# Reshaping a Nanobody's Grip on a YlxR Domain, One Substitution at a Time

The surface this binder covers has two parts: an exposed strand with the loop that follows it, and a helical stretch alongside. The strand offers backbone for pairing and carries both greasy and acidic side chains. The helices add aromatic, aliphatic and basic ones. The target is a YlxR domain-containing protein from Bacillota, and the binder is a nanobody. The structures and binding outcomes described here are all computed; none has been measured in a laboratory.

Target sequence: MKKRKIPMRKCVGCQEMMPKKSLLRVVITPDDETHIDTTGKKSGRGSYVCYDEECLNKAMKNKGLEKSLKAKINKEMYETIDYSIKRYNLLNKGNNEI

Starting nanobody sequence: QVQLVESGGGSVQAGGSLRLSCAASGSVSSIIFMAWFRQAPGKGREGVAVIGSSPYYADAVKGRFTISQDNAKNTLYLQMNSLKPEDTAMYYCAAVTTVNLRTVLLRPSEYDYWGQGTQVTVSS

A model of the two together, with the target as the first chain:
């Protein structure tokens, strides 16, 4: 009997394979616009990072998102991604703070 | 899908205070940003405040308004102090689940979900 496989993607920060649904998706659309996509439904080339500030920091240092998306990711874009990770973690920990 | 419901609007004398609330429900984990907008009669909808890692405010409300959130209740707040007649408007809560990373977050066209609005009226 073969086990069903859960879709897995690599985090560009820590390089670990993770369930796709546990990762933040950053997508570049065919019209060359870069989005954060929490729905998973946006069409385009996707790149993935853990909902973990350390993984985002690693991705920044190794240019993991830029290389995967073939796009520039500026400071303001990274700040937006960082905020999305922090907000997700607050909601899924049941915590009133930050 | 995300639903937003504002409350806390009303009439107040100049110099007074009001606190607006926006309750979010549905796919709340998909929300990236939430913000307050306002629309005065005969004017376009303008950004008031955005909640982020640091809050961002329109110049007209800096030092008087404070945006905050209670993540356990999925509720966004706007504390409005030192109210002026110019603050009279319909106030809207907004949220976005997909963000173009090149855009300005106080622009109404960047938000996908909107509440019905709550009226704030400030008399002299």
């Amino acid at each position: 009997m073969k086990k069903r496989k859960i879709p897995m993607r690599k985090c560009v920060g820590c390089q670990e394979m993770m369930p796709k649904k546990s990762l933040l998706r950053v997508v570049i659309t065919p019209d060359d616009e870069t989005h954060i996509d929490t729905t998973g439904k946006k069409s385009g080339r996707g790149s993935y990072v853990c909902y973990d500030e350390e993984c985002l920091n690693k991705a920044m240092k190794n240019k993991g998102l830029e290389k995967s998306l073939k796009a520039k990711i500026n400071k303001e874009m990274y700040e937006t991604i960082d905020y999305s990770i922090k907000r997700y973690n607050l909601l899924n920990k049941g915590n009133n703070e930050i | 899908q995300v639903q937003l419901v504002e409350s806390g609007g009303g009439s107040v004398q100049a110099g007074g205070s009001l606190r607006l609330s926006c309750a979010a429900s549905g796919s709340v984990s998909s929300i990236i940003f939430m913000a307050w907008f306002r629309q005065a009669p005969g004017k376009g909808r303008e950004g008031v405040a955005v909640i982020g890692s640091s809050p961002y405010y329109a110049d007209a409300v800096k030092g008087r308004f404070t945006i905050s959130q209670d993540n356990a209740k999925n509720t966004l707040y706007l504390q409005m102090n030192s109210l002026k007649p110019e603050d009279t408007a319909m106030y809207y809560c907004a949220a976005v689940t997909t963000v173009n990373l090149r855009t300005v977050l106080l622009r109404p066209s960047e938000y996908d979900y909107w509440g019905q609005g709550t009226q704030v009226t400030v008399s002299s």

Residue numbers simply count along each chain, so the nanobody's do not follow an antibody numbering scheme. On the target, the strand runs through E33, T34, H35, I36 and D37, the loop holds T38, T39 and K42, and the helical face includes M77, T80, Y83, R87, Y88 and L91. In the starting model, the nanobody's CDR3 lies along the strand: V99 and L101 pair with it through their backbones, N100 hydrogen-bonds to E33, and R102 forms a salt bridge with E33. CDR1 covers the helices and the loop, with I32 against I36 and T38, and F33 against T80 and Y83. Each mutant below is compared with the parent, meaning the best design so far.

1. The first mutant carries I32F, in CDR1. In the parent, I32 packs against target residues I36 and T38. The I32F variant is thought to leave this binder much less able to bind the target, so the parent stays. The model no longer settles on a reliable placement for F32. Phenylalanine is larger and flatter than isoleucine, and the likely reason is that this spot has no room for it.

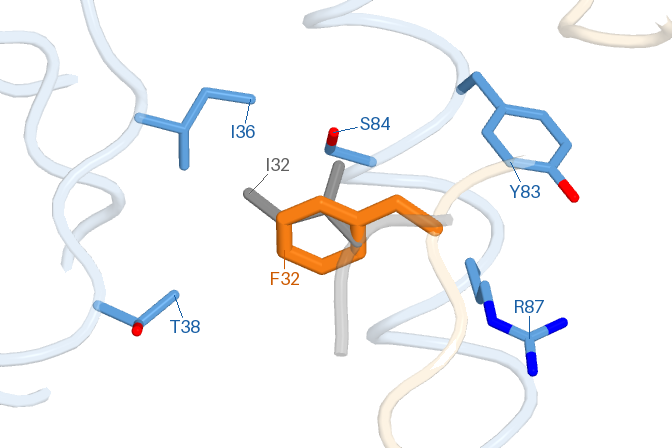
Close-up of I32F near target residues I36, T38 and Y83, with the old side chain in gray, the new one in orange and the target in blue. These views use one predicted model apiece and draw its polar contacts as dashes; a bond that most other predictions lack is treated as absent in the text.

2. The next substitution is V99I, in CDR3, where V99 pairs backbone to backbone with target residue I36. The V99I variant's affinity for the target is estimated to be close to that of the parent, which is kept. I99 makes the same backbone pairing. Valine and isoleucine are both aliphatic and differ little in size, which probably explains the small effect.

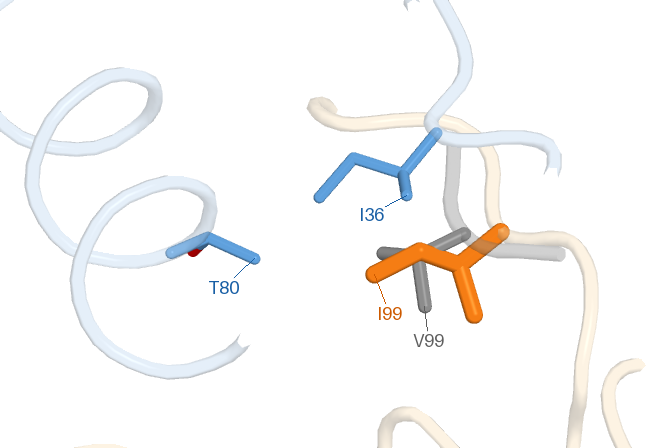
Close-up of V99I near target residues I36 and T80.

3. R102I replaces a charged CDR3 residue. R102 forms a salt bridge with the target's E33 and packs on M77. Computed against the parent, R102I comes out negative for binding, and the parent stays. No dependable position emerges for I102. Isoleucine has no charge to offer E33, so the lost salt bridge is a plausible cause.

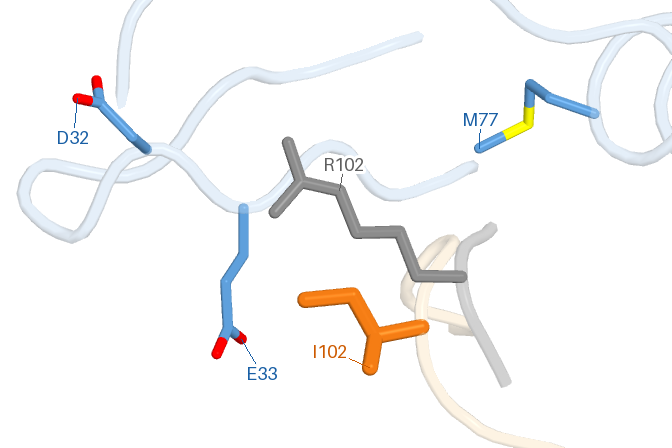
Close-up of R102I near target residues D32, E33 and M77.

4. F33D puts an acid in CDR1 where F33 rests against T80 and Y83 of the target. Predicted binding after F33D deteriorates sharply, and the parent is retained. The model cannot place D33 with any certainty. A small charged side chain cannot replace the greasy surface of phenylalanine, and that loss probably matters here.

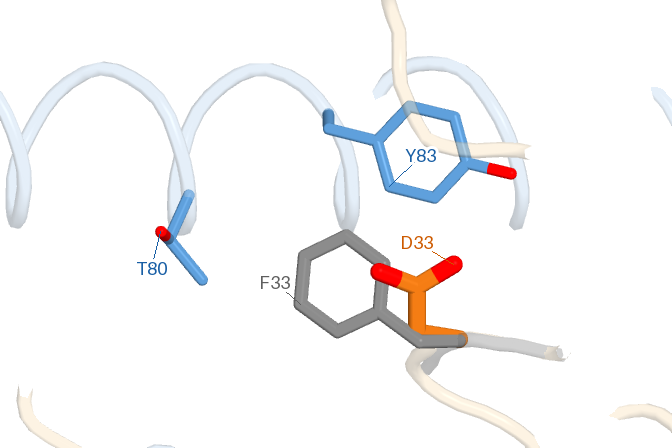
Close-up of F33D, laid onto the earlier design's pose, near target residues T80 and Y83.

5. This mutant joins two substitutions, F33I in CDR1 and S53A in CDR2. F33 packs on T80 and Y83 of the target, while S53 only grazes Y83. Flagging F33I/S53A: probably tighter than the parent, so the double mutant becomes the new parent. I33 keeps its packing on Y83 but not on T80, and A53 now rests on E79. Both new side chains are nonpolar and may suit this patch, but the pair was tried together, so neither can be credited alone.

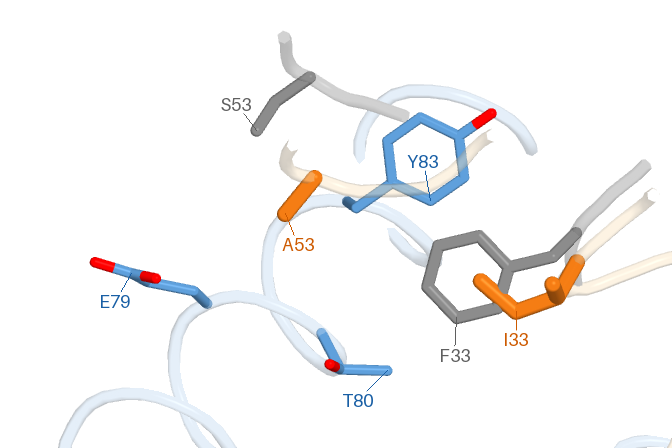
Close-up of F33I/S53A near target residues E79, T80 and Y83.

6. T98I changes a CDR3 residue facing the end of the target's strand. In the current parent, T98 packs on D37. The T98I variant is thought to leave this binder much better able to bind the target, and it is carried forward as the parent. I98 reaches H35, D37, T39 and K42. Its larger aliphatic side chain probably covers more of this surface than threonine can.

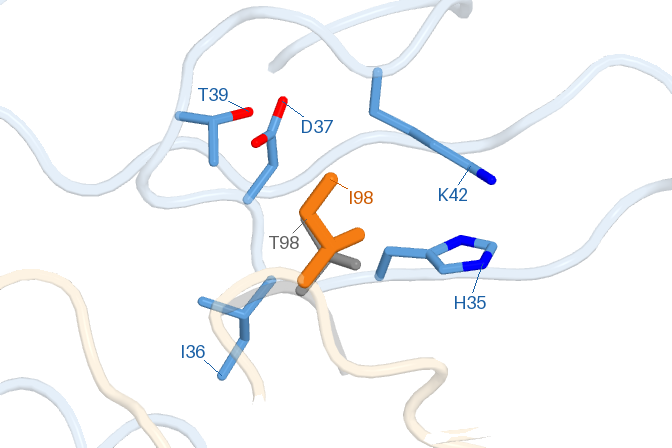
Close-up of T98I near target residues H35, D37, T39 and K42.

7. The next mutant pairs T97V with I98T, which brings back the original threonine at 98. T97 hydrogen-bonds to the target's T38 through its backbone, and I98 packs on H35, D37, T39 and K42. The T97V/I98T variant's affinity for the target is estimated to be lower than that of the parent, which stays. V97 keeps the backbone bonds and adds packing on T39. T98 loses T39 but gains a hydrogen bond to D37. The smaller, more polar residue at 98 may be to blame, though the pair does not separate the two effects.

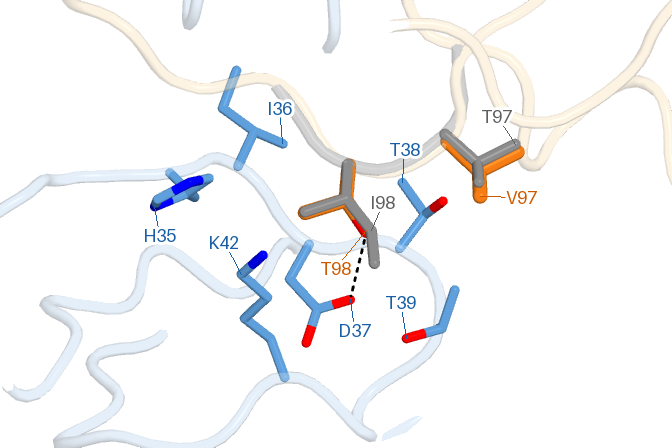
Close-up of T97V/I98T near target residues H35, D37, T38, T39 and K42.

8. N100D swaps an amide for an acid in CDR3. N100 hydrogen-bonds to E33 of the target and packs on H35. Computed against the parent, N100D is strongly negative for binding, so the parent stays. D100 still packs on H35, but its negative charge now sits close to that of E33, and L101 loses its backbone pairing with T34. Repulsion between like charges is the likely reason.

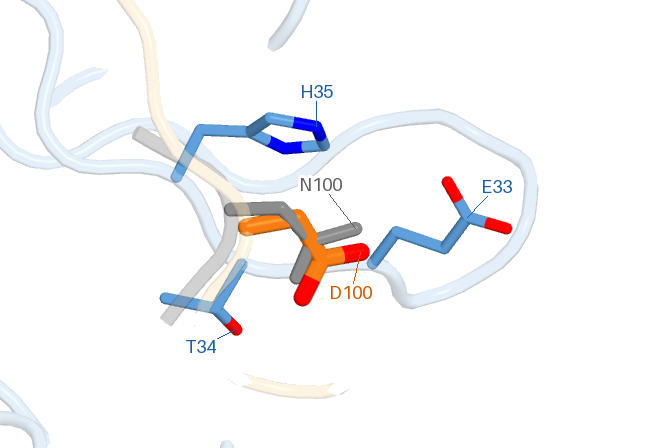
Close-up of N100D near target residues E33, T34 and H35.

9. L101M exchanges one hydrophobic CDR3 residue for another. L101 pairs with the target's T34 through its backbone and packs on T34, H35, I36, M77, T80 and I81. Predicted binding after L101M deteriorates, and the parent is kept. M101 shifts to K72, I73, N74 and M77, and the pairing with T34 is gone. Methionine is longer and more flexible than leucine, which may be why it fails to hold the same place.

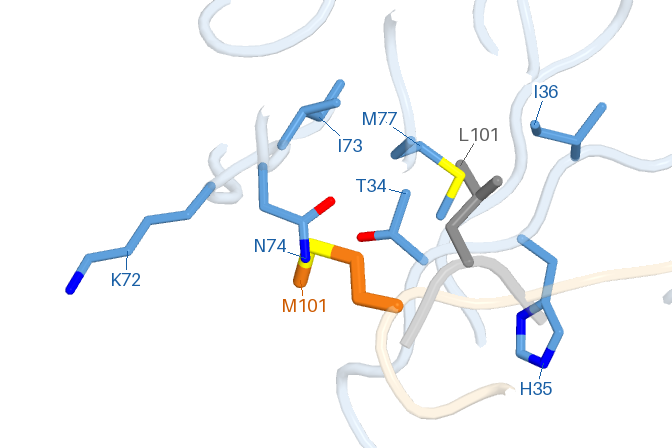
Close-up of L101M near target residues T34, I36, K72, N74 and M77.

10. I31V trims a CDR1 side chain. I31 packs on target residue R87 and hydrogen-bonds to it through its backbone. Flagging I31V: probably indistinguishable from the parent, which remains in place. V31 makes the same contacts. Valine is only slightly smaller and equally nonpolar, so little seems to be lost.

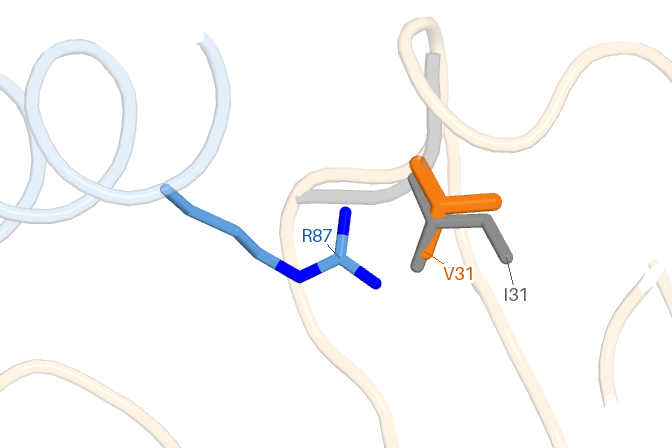
Close-up of I31V near target residue R87.

11. I32D returns to the CDR1 position that packs on I36 and T38 of the target, this time with an acid. The I32D variant is thought to leave this binder much less able to bind the target, and the parent stays. D32 finds no trustworthy placement in the model. A charged side chain is a poor match for a greasy neighbor such as I36, which probably accounts for the loss.

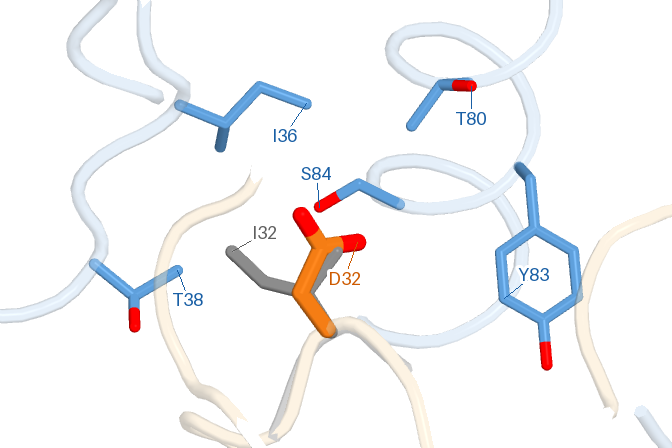
Close-up of I32D, laid onto the earlier design's pose, near target residues I36, T38 and Y83.

12. This mutant combines S30G in CDR1 with L101N in CDR3. S30 hydrogen-bonds to T38 of the target through its backbone; L101 pairs with T34 and packs on a broad patch from T34 to I81. The S30G/L101N variant's affinity for the target is estimated to be far lower than that of the parent, which is kept. G30 retains its backbone bond. N101 keeps the pairing with T34 but none of the packing. Polar asparagine is a weak substitute for leucine there, a likely contributor, although the two changes are not tested apart.

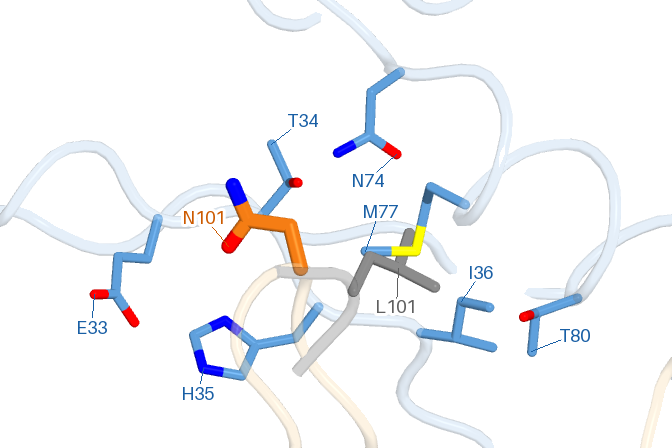
Close-up of L101N, from the S30G/L101N mutant, near target residues T34, I36, M77 and T80.

13. P55I alters a CDR2 residue with no steady contact to the target. Computed against the parent, P55I is positive for binding, and it becomes the new parent. I55 does not touch the target either. Elsewhere, A53 gains packing on Y83 and N71 gains contact with R87, while I31 and I33 lose some packing and L101 loses its pairing with T34. These mixed shifts do not clearly explain the gain.

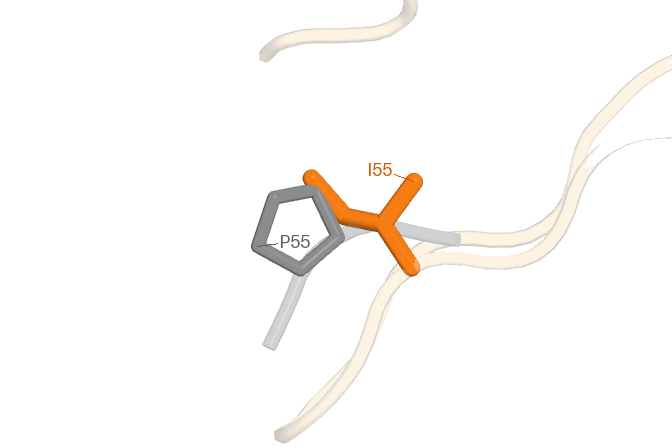
Close-up of P55I, where no target residue lies close enough to be drawn.

14. S29A removes a hydroxyl from CDR1. S29 packs on Y88 and L91 of the target. Predicted binding after S29A remains comparable, so the parent stays. A29 packs on the same two residues. The hydroxyl makes no hydrogen bond to the target in the model, so losing it probably costs little.

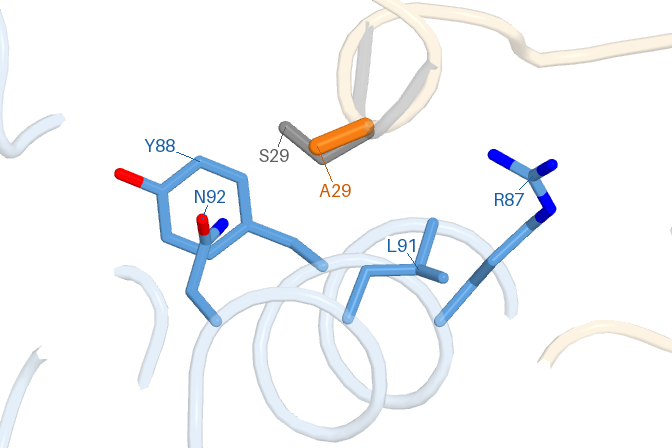
Close-up of S29A near target residues R87, Y88 and L91.

15. L101F comes together with R102I, both in CDR3. In the current parent, L101 packs on E76, M77 and T80 of the target, and R102 holds its salt bridge with E33. Flagging L101F/R102I: probably much looser than the parent, which is retained. F101 keeps those contacts and adds I36, but I102 has no steady contact. The missing salt bridge is a likely contributor; the share due to F101 cannot be separated.

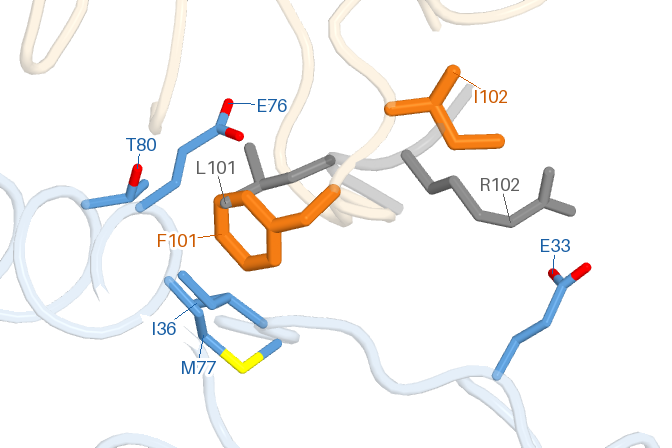
Close-up of L101F/R102I near target residues E33, I36, E76, M77 and T80.

16. G52H places a large ring in CDR2, where G52 only brushes Y83 of the target. The G52H variant is thought to leave this binder much less able to bind the target, and the parent stays. H52 gains a hydrogen bond to T80, yet R102 loses its salt bridge with E33 and S29 its packing on L91. The added bulk may disturb how the nanobody sits.

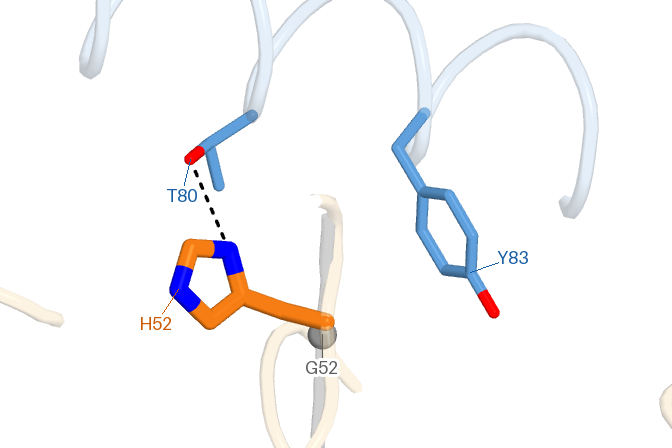
Close-up of G52H near target residues T80 and Y83.

17. I31F and I32V change neighboring CDR1 residues. I31 hydrogen-bonds to the target's R87 through its backbone, and I32 packs on I36 and T38. The I31F/I32V variant's affinity for the target is estimated to be far lower than that of the parent, which is kept. F31 retains its backbone bond, but V32 makes only loose contact with its surroundings. Valine's smaller size may leave that spot underfilled, though F31 could also contribute.

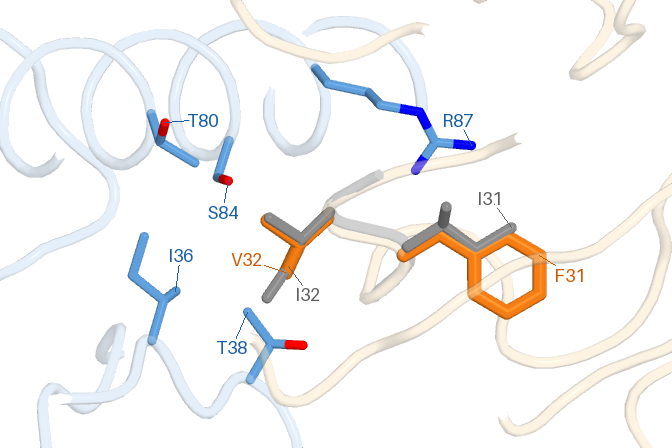
Close-up of I31F/I32V near target residues I36, T38, T80 and R87.

18. S29I in CDR1 is paired with I98L in CDR3. S29 packs on Y88 and L91 of the target, and I98 on H35, D37 and K42. Computed against the parent, S29I/I98L is strongly negative for binding, so the parent stays. Both new residues touch the same target residues as the old ones. The contacts therefore do not explain the loss, nor show which change causes it.

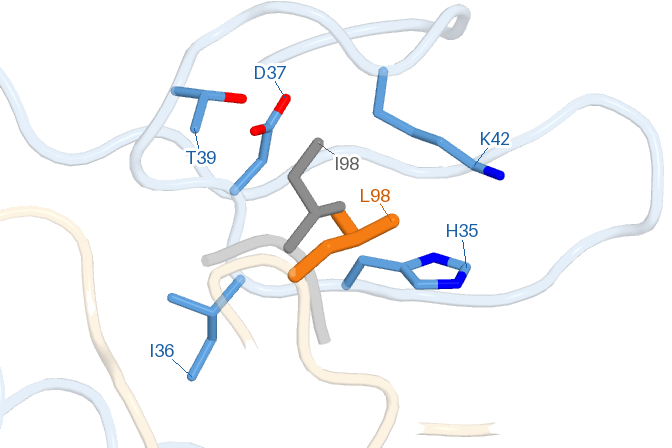
Close-up of I98L, from the S29I/I98L mutant, near target residues H35, D37, T39 and K42.

19. L101G strips the side chain from the CDR3 residue that packs on E76, M77 and T80 of the target. Predicted binding after L101G deteriorates sharply, and the parent is kept. G101 has only faint contact with T34, N74 and M77, and S29 loses its packing on L91. Without a side chain, glycine cannot fill the space leucine occupied, which is probably the main cost.

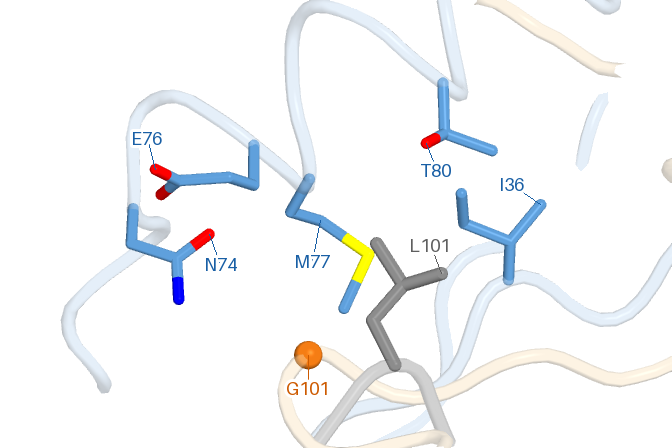
Close-up of L101G near target residues I36, E76, M77 and T80.

The overall best is therefore the mutant that combines F33I, S53A, T98I and P55I, and it is predicted to bind far better than the starting nanobody.

Final nanobody sequence: QVQLVESGGGSVQAGGSLRLSCAASGSVSSIIIMAWFRQAPGKGREGVAVIGASIYYADAVKGRFTISQDNAKNTLYLQMNSLKPEDTAMYYCAAVTIVNLRTVLLRPSEYDYWGQGTQVTVSS

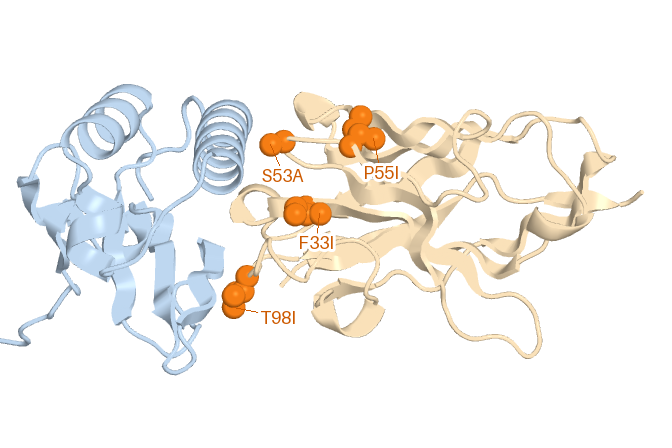
The whole final complex, with the target in pale blue, the nanobody in pale orange and the side chains that differ from the start shown as orange spheres.

What does this target want from a binder? The predictions favor a CDR3 that lies along the strand and a CDR1 that covers the loop and helices. At 101, leucine is preferred: glycine and methionine both lower predicted binding on their own, and the mutants carrying asparagine or phenylalanine also fall, though each has a second change. At 98, isoleucine is clearly favored over threonine, while leucine remains unresolved because it was tried only alongside S29I.

Next to the target's E33, charge matters. An arginine at 102 and a neutral asparagine at 100 suit it; losing the arginine's charge or adding an acid at 100 is predicted to hurt. In CDR1, position 32 favors isoleucine, with phenylalanine and aspartate both expected to be costly and valine tested only beside I31F. Position 33 needs a hydrophobic residue rather than an acid, and isoleucine serves well in combination with alanine at 53.

Some positions are more forgiving. Valine or isoleucine is accepted at 99 and at 31, and serine or alanine at 29. At 52, glycine is better left without histidine's bulk. The gain from isoleucine at 55 is a reminder that a residue can matter to a prediction without touching the target, even when the contacts do not say why. Overall, the predictions favor well-fitted aliphatic side chains against the greasy patches and a positive charge facing E33, and they advise against acids in either place.